Biochemist: The starting design is a nanobody against a bacterial periplasmic heavy metal sensor.

Target: MKPVKILTVVLLLVNFAFPATQEKYCSTHYYIVEPIKLMPILLKHYRELNLTPEQKEEIKKLIHTIKTKIIPLDKRINFLTEKVRRDMLTLDNKILVEGEMRVLANLKVERSLYNYICIQTLKRILTKSQFLKLLEIYKNQ

Starting nanobody: QLQLVESGGGLVQAGGSMRLSCAASRNIVFHELGWHRQAPGKQRELVAKIGFFSAEYADSVKGRFTISRDNTKNTVYLQMNSLKVEDTAVYYCAARELTTGNEYWGQGTQVTVSS

The predicted pose of the binder on its target:
């Protein structure tokens, strides 16, 4: 009978990796203004909102729609950010570098508008009292 | 890129309880999460999964096991009560990113239920 080799990968990542693998970037990396992230709060506290089955389905569709749009946008922002940083070090051409920065800024405006669209769509899906409760929970974080 | 690390497994007597934990290296608030298990000589089977608002369970564990998630700690749990010898298996944590369908798996933790 062959000995069973159990490769135990002792991952001490609980205490170490999470600080190192947490959000790498500050809020301005992707956005022009600090985002108001209501959806994570909603998903953590949804029982307090007494959501209907229809509202739950609409929220799932909203998550899918928004994430589908922001994933490629965030990739473009990351790529252009690194390109601008390289060009700032290597190019003697203020006009070109400024143009790249303005394109990046416009991408961050678009990203911020998806945060705004998410908020407005939640306002449409939720009743007024549910939305105010969500805001109360958000502000107490 | 998403890493999942299970903990909490080990040896337990039949009728006992055990809680498994799975820590994620990144935000999982937008993932479907689950526990699977594989007993020796058997195929891996779904034990429990949890979406945004609800959980589903295999018939063999319904009423005895409870899946939960703590989005603030990026952690998913499996509370196992009234354990039986047939629950002996390697338990795997899984996450599925709903927009891409990408699946991520932990390396597993052994649960052994002795009579």
């Amino acid at each position: 009978m062959k000995p069973v080799k159990i490769l135990t990968v002792v991952l001490l990542l609980v205490n170490f990796a999470f600080p190192a693998t947490q959000e790498k970037y500050c809020s301005t990396h992707y956005y022009i203004v600090e985002p108001i992230k209501l959806m994570p709060i909603l998903l953590k506290h949804y029982r307090e909102l007494n959501l209907t089955p229809e509202q739950k389905e609409e929220i799932k569709k909203l998550i899918h729609t928004i994430k589908t749009k922001i994933i490629p946008l965030d990739k473009r922002i990351n790529f252009l950010t690194e390109k601008v940083r390289r060009d700032m070090l290597t190019l003697d051409n203020k006009i070109l570098v400024e143009g790249e920065m303005r394109v990046l800024a416009n991408l961050k405006v678009e990203r911020s508008l998806y945060n705004y669209i998410c908020i407005q769509t939640l306002k449409r899906i939720l009743t007024k009292s549910q939305f105010l409760k969500l805001l109360e929970i958000y502000k107490n974080q | 890129q998403l890493q999942l690390v299970e903990s909490g497994g080990g040896l337990v007597q039949a009728g006992g309880s055990m809680r498994l934990s799975c820590a994620a290296s990144r935000n999982i608030v937008f993932h479907e999460l689950g526990w699977h298990r594989q007993a020796p000589g058997k195929q891996r089977e779904l034990v429990a999964k949890i979406g945004f608002f609800s959980a589903e369970y295999a018939d063999s564990v319904k009423g005895r096991f409870t899946i939960s998630r703590d989005n603030t700690k990026n952690t998913v749990y499996l509370q196992m009560n009234s354990l039986k010898v047939e629950d002996t298996a390697v338990y795997y944590c899984a996450a599925r990113e709903l927009t891409t369908g990408n699946e991520y798996w932990g390396q597993g933790t052994q649960v052994t239920v002795s009579s």

How does it sit?

Structural biologist: Mostly against helices. In the binder's CDR1, Phe30 lies against target Met39, Pro40, Leu43, Ile63 and Lys67. In CDR2, Phe52 meets target Leu43, Lys60 and Ile63, while Phe53 nestles among target Leu42, Leu43, Tyr46, Leu51, Lys56, Ile59 and Lys60. Thr99 in CDR3 touches target His64 and Lys67, and framework Ala23 and Thr72 reach target Phe18 and Lys44, respectively. These structures and all the effects on binding are computed, not measured.

Biochemist: Is the Phe30Met/Phe53Val candidate worth pursuing?

Structural biologist: No, it is predicted to bind far worse. Methionine and valine are hydrophobic, but neither offers the broad ring that both positions hold against target Leu43. No reliable pose emerges, and the blame cannot be divided between the mutations.

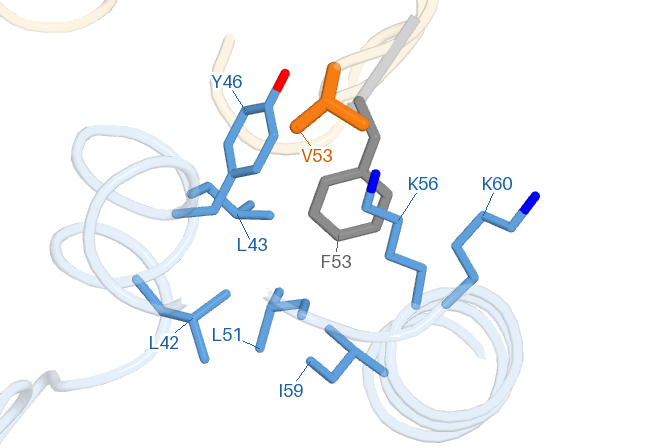
Phe53Val laid onto the parent's pose near target Tyr46 and Ile59, with the old side chain gray, the new one orange and target residues blue. In every panel, a dashed line is a polar contact in that particular model; some don't hold up in repeat predictions, and the text doesn't count them.

Biochemist: If the parent sequence, our best so far, acquires Phe52Ile/Phe53Ala, which way does binding move?

Structural biologist: Sharply downward, the prediction says. These neighboring rings cover the target from Leu43 across to Ile59 and Ile63. Smaller side chains probably leave that greasy surface underfilled, though their placement is uncertain.

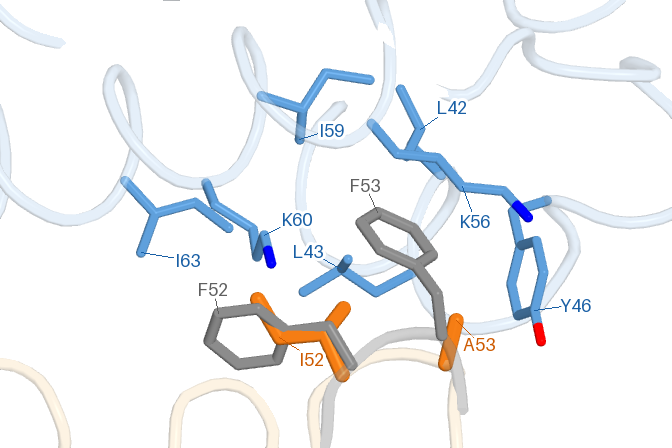
Phe52Ile/Phe53Ala overlaid on the parent's pose, beside target Leu43, Tyr46 and Ile63.

Biochemist: True or false: Val29Phe/Phe53Asp and the parent sequence bind about equally?

Structural biologist: False; predicted binding is far worse. Val29 only grazes target Pro40 and Leu43, whereas Phe53 is well surrounded. Burying a charged aspartate there could be costly, but there is no dependable pose, and the added bulk at 29 may also matter.

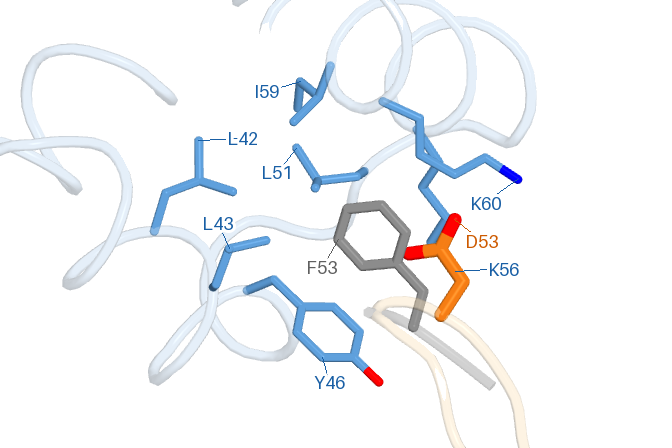
Phe53Asp overlaid on the parent's pose, among target Leu43, Leu51 and Ile59.

Biochemist: I'm thinking about Phe30Ile/Thr99Gly. Worth it?

Structural biologist: Probably not; binding is predicted to fall. Isoleucine replaces a flat ring with a branched shape, and glycine removes the side chain beside target His64 and Lys67. Either could loosen the fit, but the new contacts are unresolved.

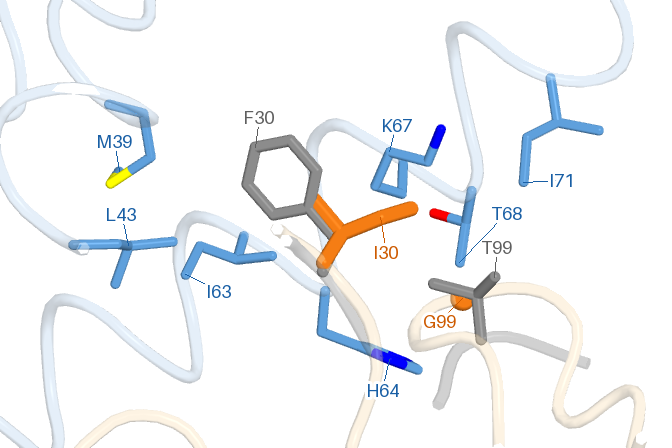
Phe30Ile/Thr99Gly with target Leu43, His64 and Lys67.

Biochemist: Does Phe30Met/Phe52Leu sacrifice binding strength?

Structural biologist: Yes, a large loss is predicted. Both original rings rest on target Leu43 and Ile63. The replacements stay nonpolar yet yield no convincing arrangement, which suggests that shape matters as well as greasiness.

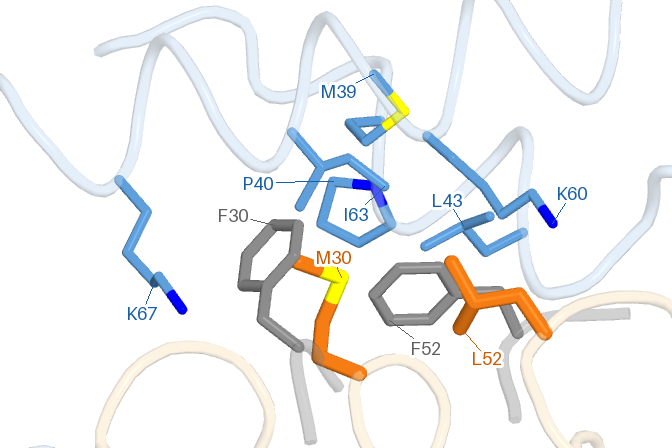
Phe30Met/Phe52Leu with target Pro40, Leu43 and Ile63.

Biochemist: Is Phe30Leu alone worth pursuing?

Structural biologist: Not in this parent, where it is predicted to bind far worse. This isolates position 30. Leucine cannot be placed with confidence, and may be too small to bridge from target Met39 to Ile63 and Lys67 as the ring does.

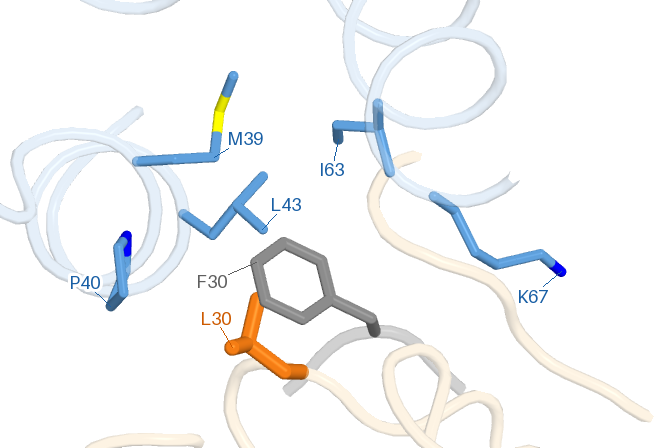
Phe30Leu with target Met39, Ile63 and Lys67.

Biochemist: Suppose the parent sequence gains Phe30Leu/Thr99Gln. Where does binding go?

Structural biologist: Most likely far downward in the modelled complex, which has no settled pose. Leucine alone already brings a large loss, and a longer polar side chain in place of the threonine near target His64 does not rescue it.

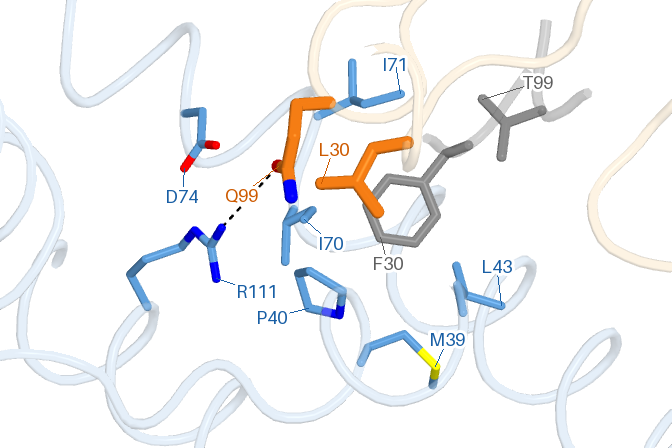
Phe30Leu/Thr99Gln with target Pro40, Leu43 and Ile71.

Biochemist: My claim is that Phe53Tyr/Thr99Asn binds about as well as the parent sequence. True or false?

Structural biologist: False; it is expected to bind far worse. Tyrosine adds just a hydroxyl, but the pocket around target Leu51 and Ile59 may lack room or a partner for it. Asparagine could also disturb the contact with target His64. Without a trustworthy pose, both remain guesses.

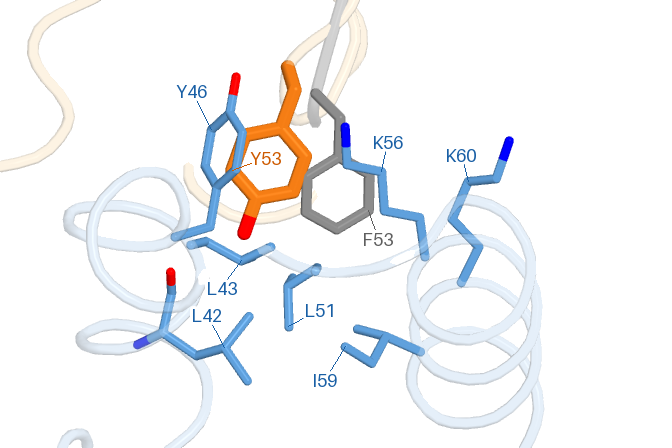
Phe53Tyr overlaid on the parent's pose, near target Tyr46, Leu51 and Ile59.

Biochemist: What about Val29Thr/Phe53Asn? Worth it?

Structural biologist: Probably not; a steep fall is predicted, with no clear docking. Threonine roughly keeps valine's shape at a marginal contact, so I suspect the small polar asparagine replacing a well-packed ring, although the pair cannot establish that.

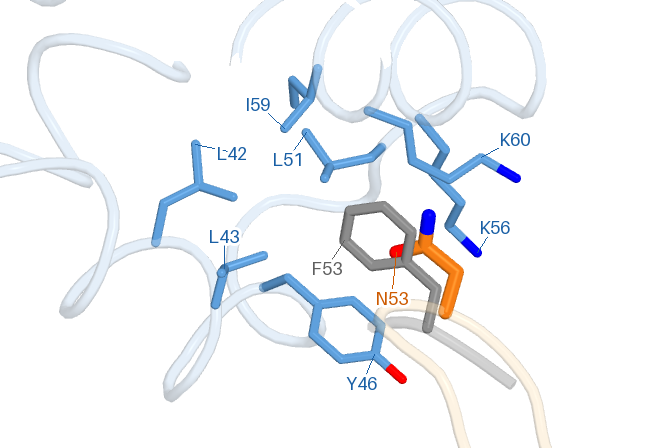
Phe53Asn overlaid on the parent's pose, near target Leu42, Tyr46 and Leu51.

Biochemist: Does Phe52Trp cost binding strength?

Structural biologist: Yes, predicted strength drops greatly. Phenylalanine fits against target Leu43, Lys60 and Ile63, while tryptophan finds no assured placement. Its larger ring system may crowd the site, so being aromatic seems insufficient.

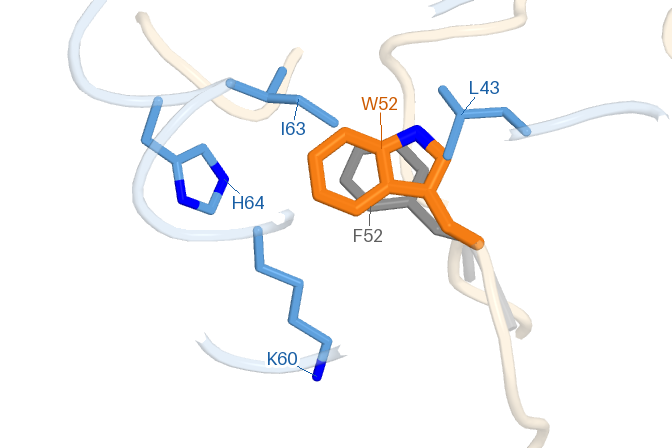
Phe52Trp with target Leu43, Lys60 and Ile63.

Biochemist: Is the Ser54Asp/Thr99Gln candidate worth pursuing?

Structural biologist: Yes, it is predicted to bind better, and it becomes the parent sequence. Ser54 has no stable contact, but aspartate forms a salt bridge with target Lys60, despite the like charge of target Glu57 nearby. Gln99 rests on target Ile71 instead of His64 and Lys67.

The binder also shifts: Val29 meets target Lys44, Asn71 hydrogen-bonds to the backbone of target Leu43, and Phe53 loses its backbone hydrogen bond to target Tyr46. The salt bridge plausibly helps, but neither mutation can take sole credit.

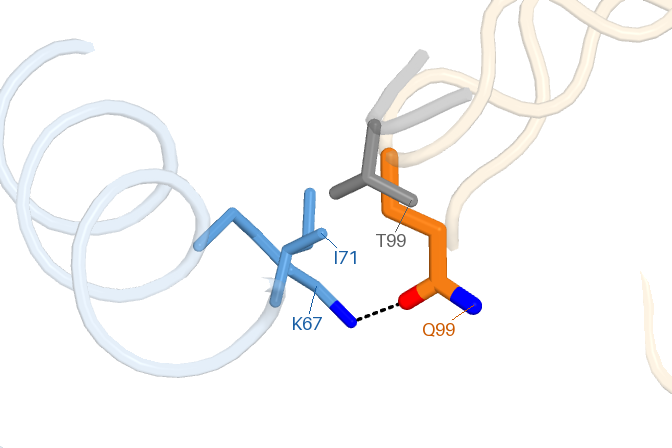
Thr99Gln near target Lys67 and Ile71, with the old binder laid onto the new pose.

Biochemist: If this parent acquires Phe30Leu/Glu103Gln, which way does binding move?

Structural biologist: Far downward, by prediction, and the pose becomes uncertain. Glu103 has no lasting target contact, while Phe30 still stretches from target Met39 to Lys67. Losing that ring is the likelier cause, given the earlier result for leucine alone.

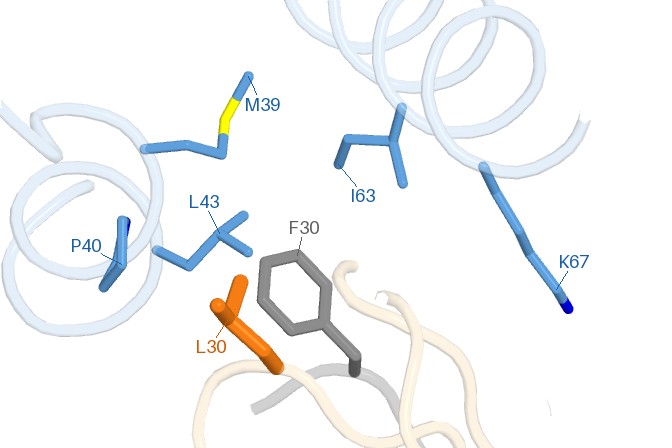
Phe30Leu with target Met39, Leu43 and Lys67.

Biochemist: True or false: Arg96Phe/Glu97Asp and the parent sequence bind about equally?

Structural biologist: False; the candidate is predicted to bind better, and both mutations carry forward. Neither old residue engages the target steadily. Phe96 now lies against target Lys67 and Ile71, whose hydrocarbon portions suit a ring, while Asp97 just brushes Ile71.

The pose moves again. Binder Glu32 gains a salt bridge to target Lys67, Leu98 reaches target Ile63, and Phe52 makes a backbone hydrogen bond to target Tyr46. Val29 leaves target Pro40 and Leu43, and Phe30 leaves target Met39. The gain may reflect this whole rearrangement.

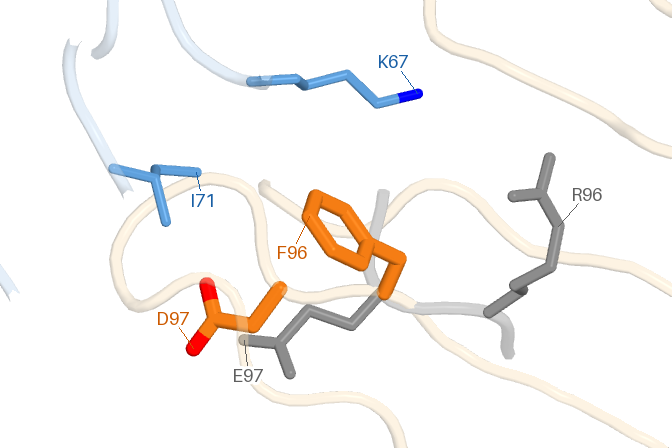
Arg96Phe/Glu97Asp with target Lys67 and Ile71.

Biochemist: I'm considering Phe30Gln/Leu98Gln. Worth it?

Structural biologist: Probably not; computed binding falls sharply. In this parent, Phe30 touches target Pro40 and Lys44, and Leu98 lies along target Ile63, Ile66 and Lys67. Polar amides presumably replace that nonpolar packing poorly, though no firm pose shows where they go.

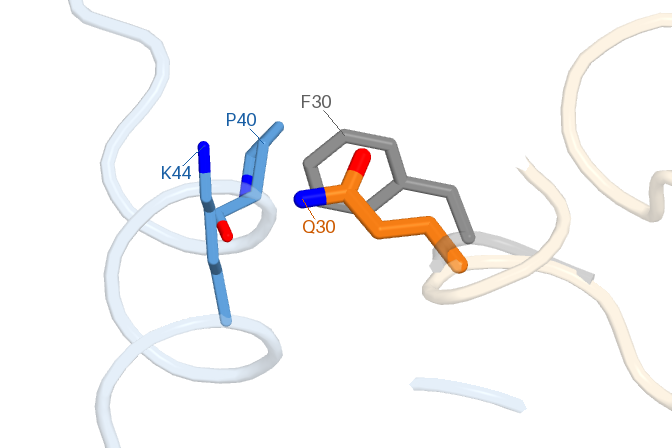
Phe30Gln overlaid on the parent's pose, beside target Pro40 and Lys44.

Biochemist: Does Phe53Arg/Asp54Arg sacrifice binding strength?

Structural biologist: Yes, the predicted loss is large. It removes both the pocket-filling ring and the acid paired with target Lys60. The arginines have no reliable placement, but would bring positive charge toward target Lys56 and Lys60, which probably repel them.

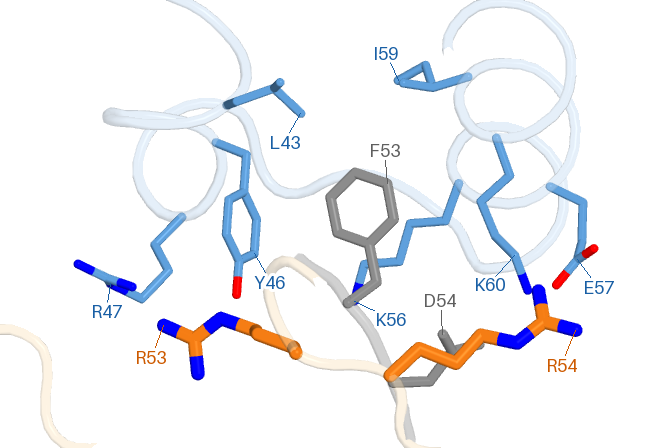
Phe53Arg/Asp54Arg overlaid on the parent's pose, near target Lys56, Glu57 and Lys60.

Biochemist: Is Phe52Glu worth pursuing?

Structural biologist: No, it is predicted to bind far worse, with no credible pose. Phe52 covers target Leu43 and Ile63, and a carboxylate there would probably shed water without compensation from those nonpolar neighbors.

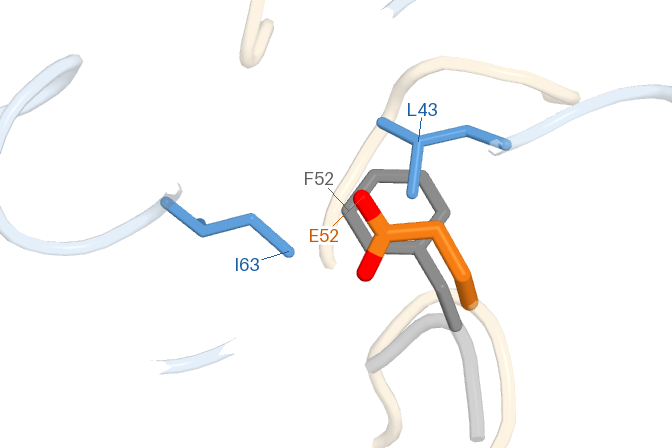
Phe52Glu overlaid on the parent's pose, beside target Leu43 and Ile63.

Biochemist: Suppose the current parent sequence takes Phe30Leu. Which direction does binding move?

Structural biologist: Upward, the prediction says, and the mutation is kept. Leucine retains target Pro40 and Lys44 and adds Leu43. In the earlier parents, where this mutation fares badly, the ring also reaches target Ile63 and Lys67. With the pose shifted and binder Leu98 covering those residues, position 30 seems to occupy a smaller site that suits leucine.

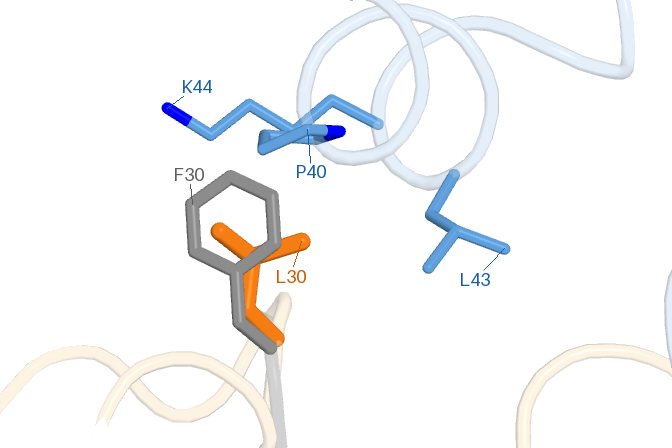
Phe30Leu with target Pro40, Leu43 and Lys44.

Biochemist: Glu56Asp/Phe96Trp binds about as well as the parent sequence: true or false?

Structural biologist: False; modelled binding is worse. Binder position 56 has no steady contact either way. Tryptophan keeps target Lys67 but loses Ile71, and Leu98 comes away from target Ile63 and Lys67, although Phe53 gains target Leu43. The bulkier ring may unsettle CDR3, but its effect is not isolated.

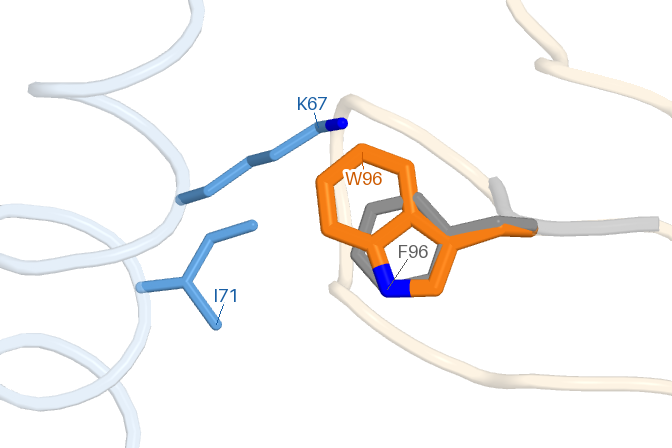
Phe96Trp with target Lys67 and Ile71.

Biochemist: Which sequence ranks best overall?

Structural biologist: The one carrying Phe30Leu/Ser54Asp/Arg96Phe/Glu97Asp/Thr99Gln. Its predicted binding is far better than the starting design's, and its interface is modelled with confidence.

Final nanobody: QLQLVESGGGLVQAGGSMRLSCAASRNIVLHELGWHRQAPGKQRELVAKIGFFDAEYADSVKGRFTISRDNTKNTVYLQMNSLKVEDTAVYYCAAFDLQTGNEYWGQGTQVTVSS

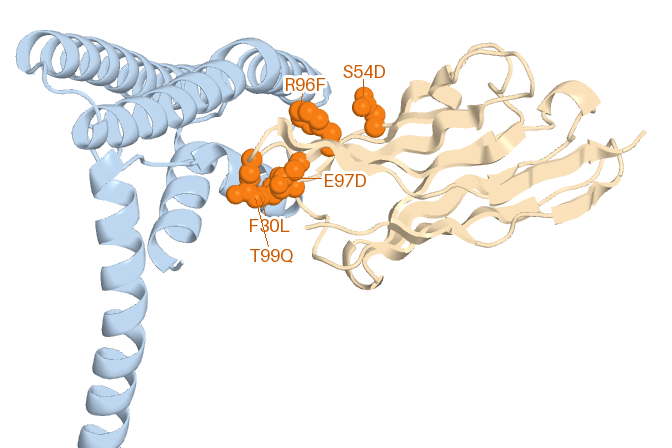
The whole final complex, with the target pale blue, the binder pale orange and side chains that differ from the start as orange spheres.

Biochemist: So what does this target want from a binder?

Structural biologist: The predictions favor closely fitted hydrophobic side chains flanked by acids. Binder Phe52 covers target Leu43 and Ile63, and Phe53 fills the pocket by target Tyr46, Leu51 and Ile59. In CDR3, Phe96 and Leu98 cover the target helix from Ile63 to Ile71. Binder Glu32 and Asp54 pair with target Lys67 and Lys60, respectively. Position 30 depends on its surroundings: phenylalanine is favored in the earlier poses, but leucine once CDR3 is repacked, when it joins Val29 against target Lys44.

The predictions argue against tryptophan or glutamate at binder position 52. With less certainty, because those mutations come in pairs, they also disfavor aliphatic replacements at 52, smaller, polar or charged residues at 53, arginine at 54, tryptophan at 96, and glutamine at 30 or 98.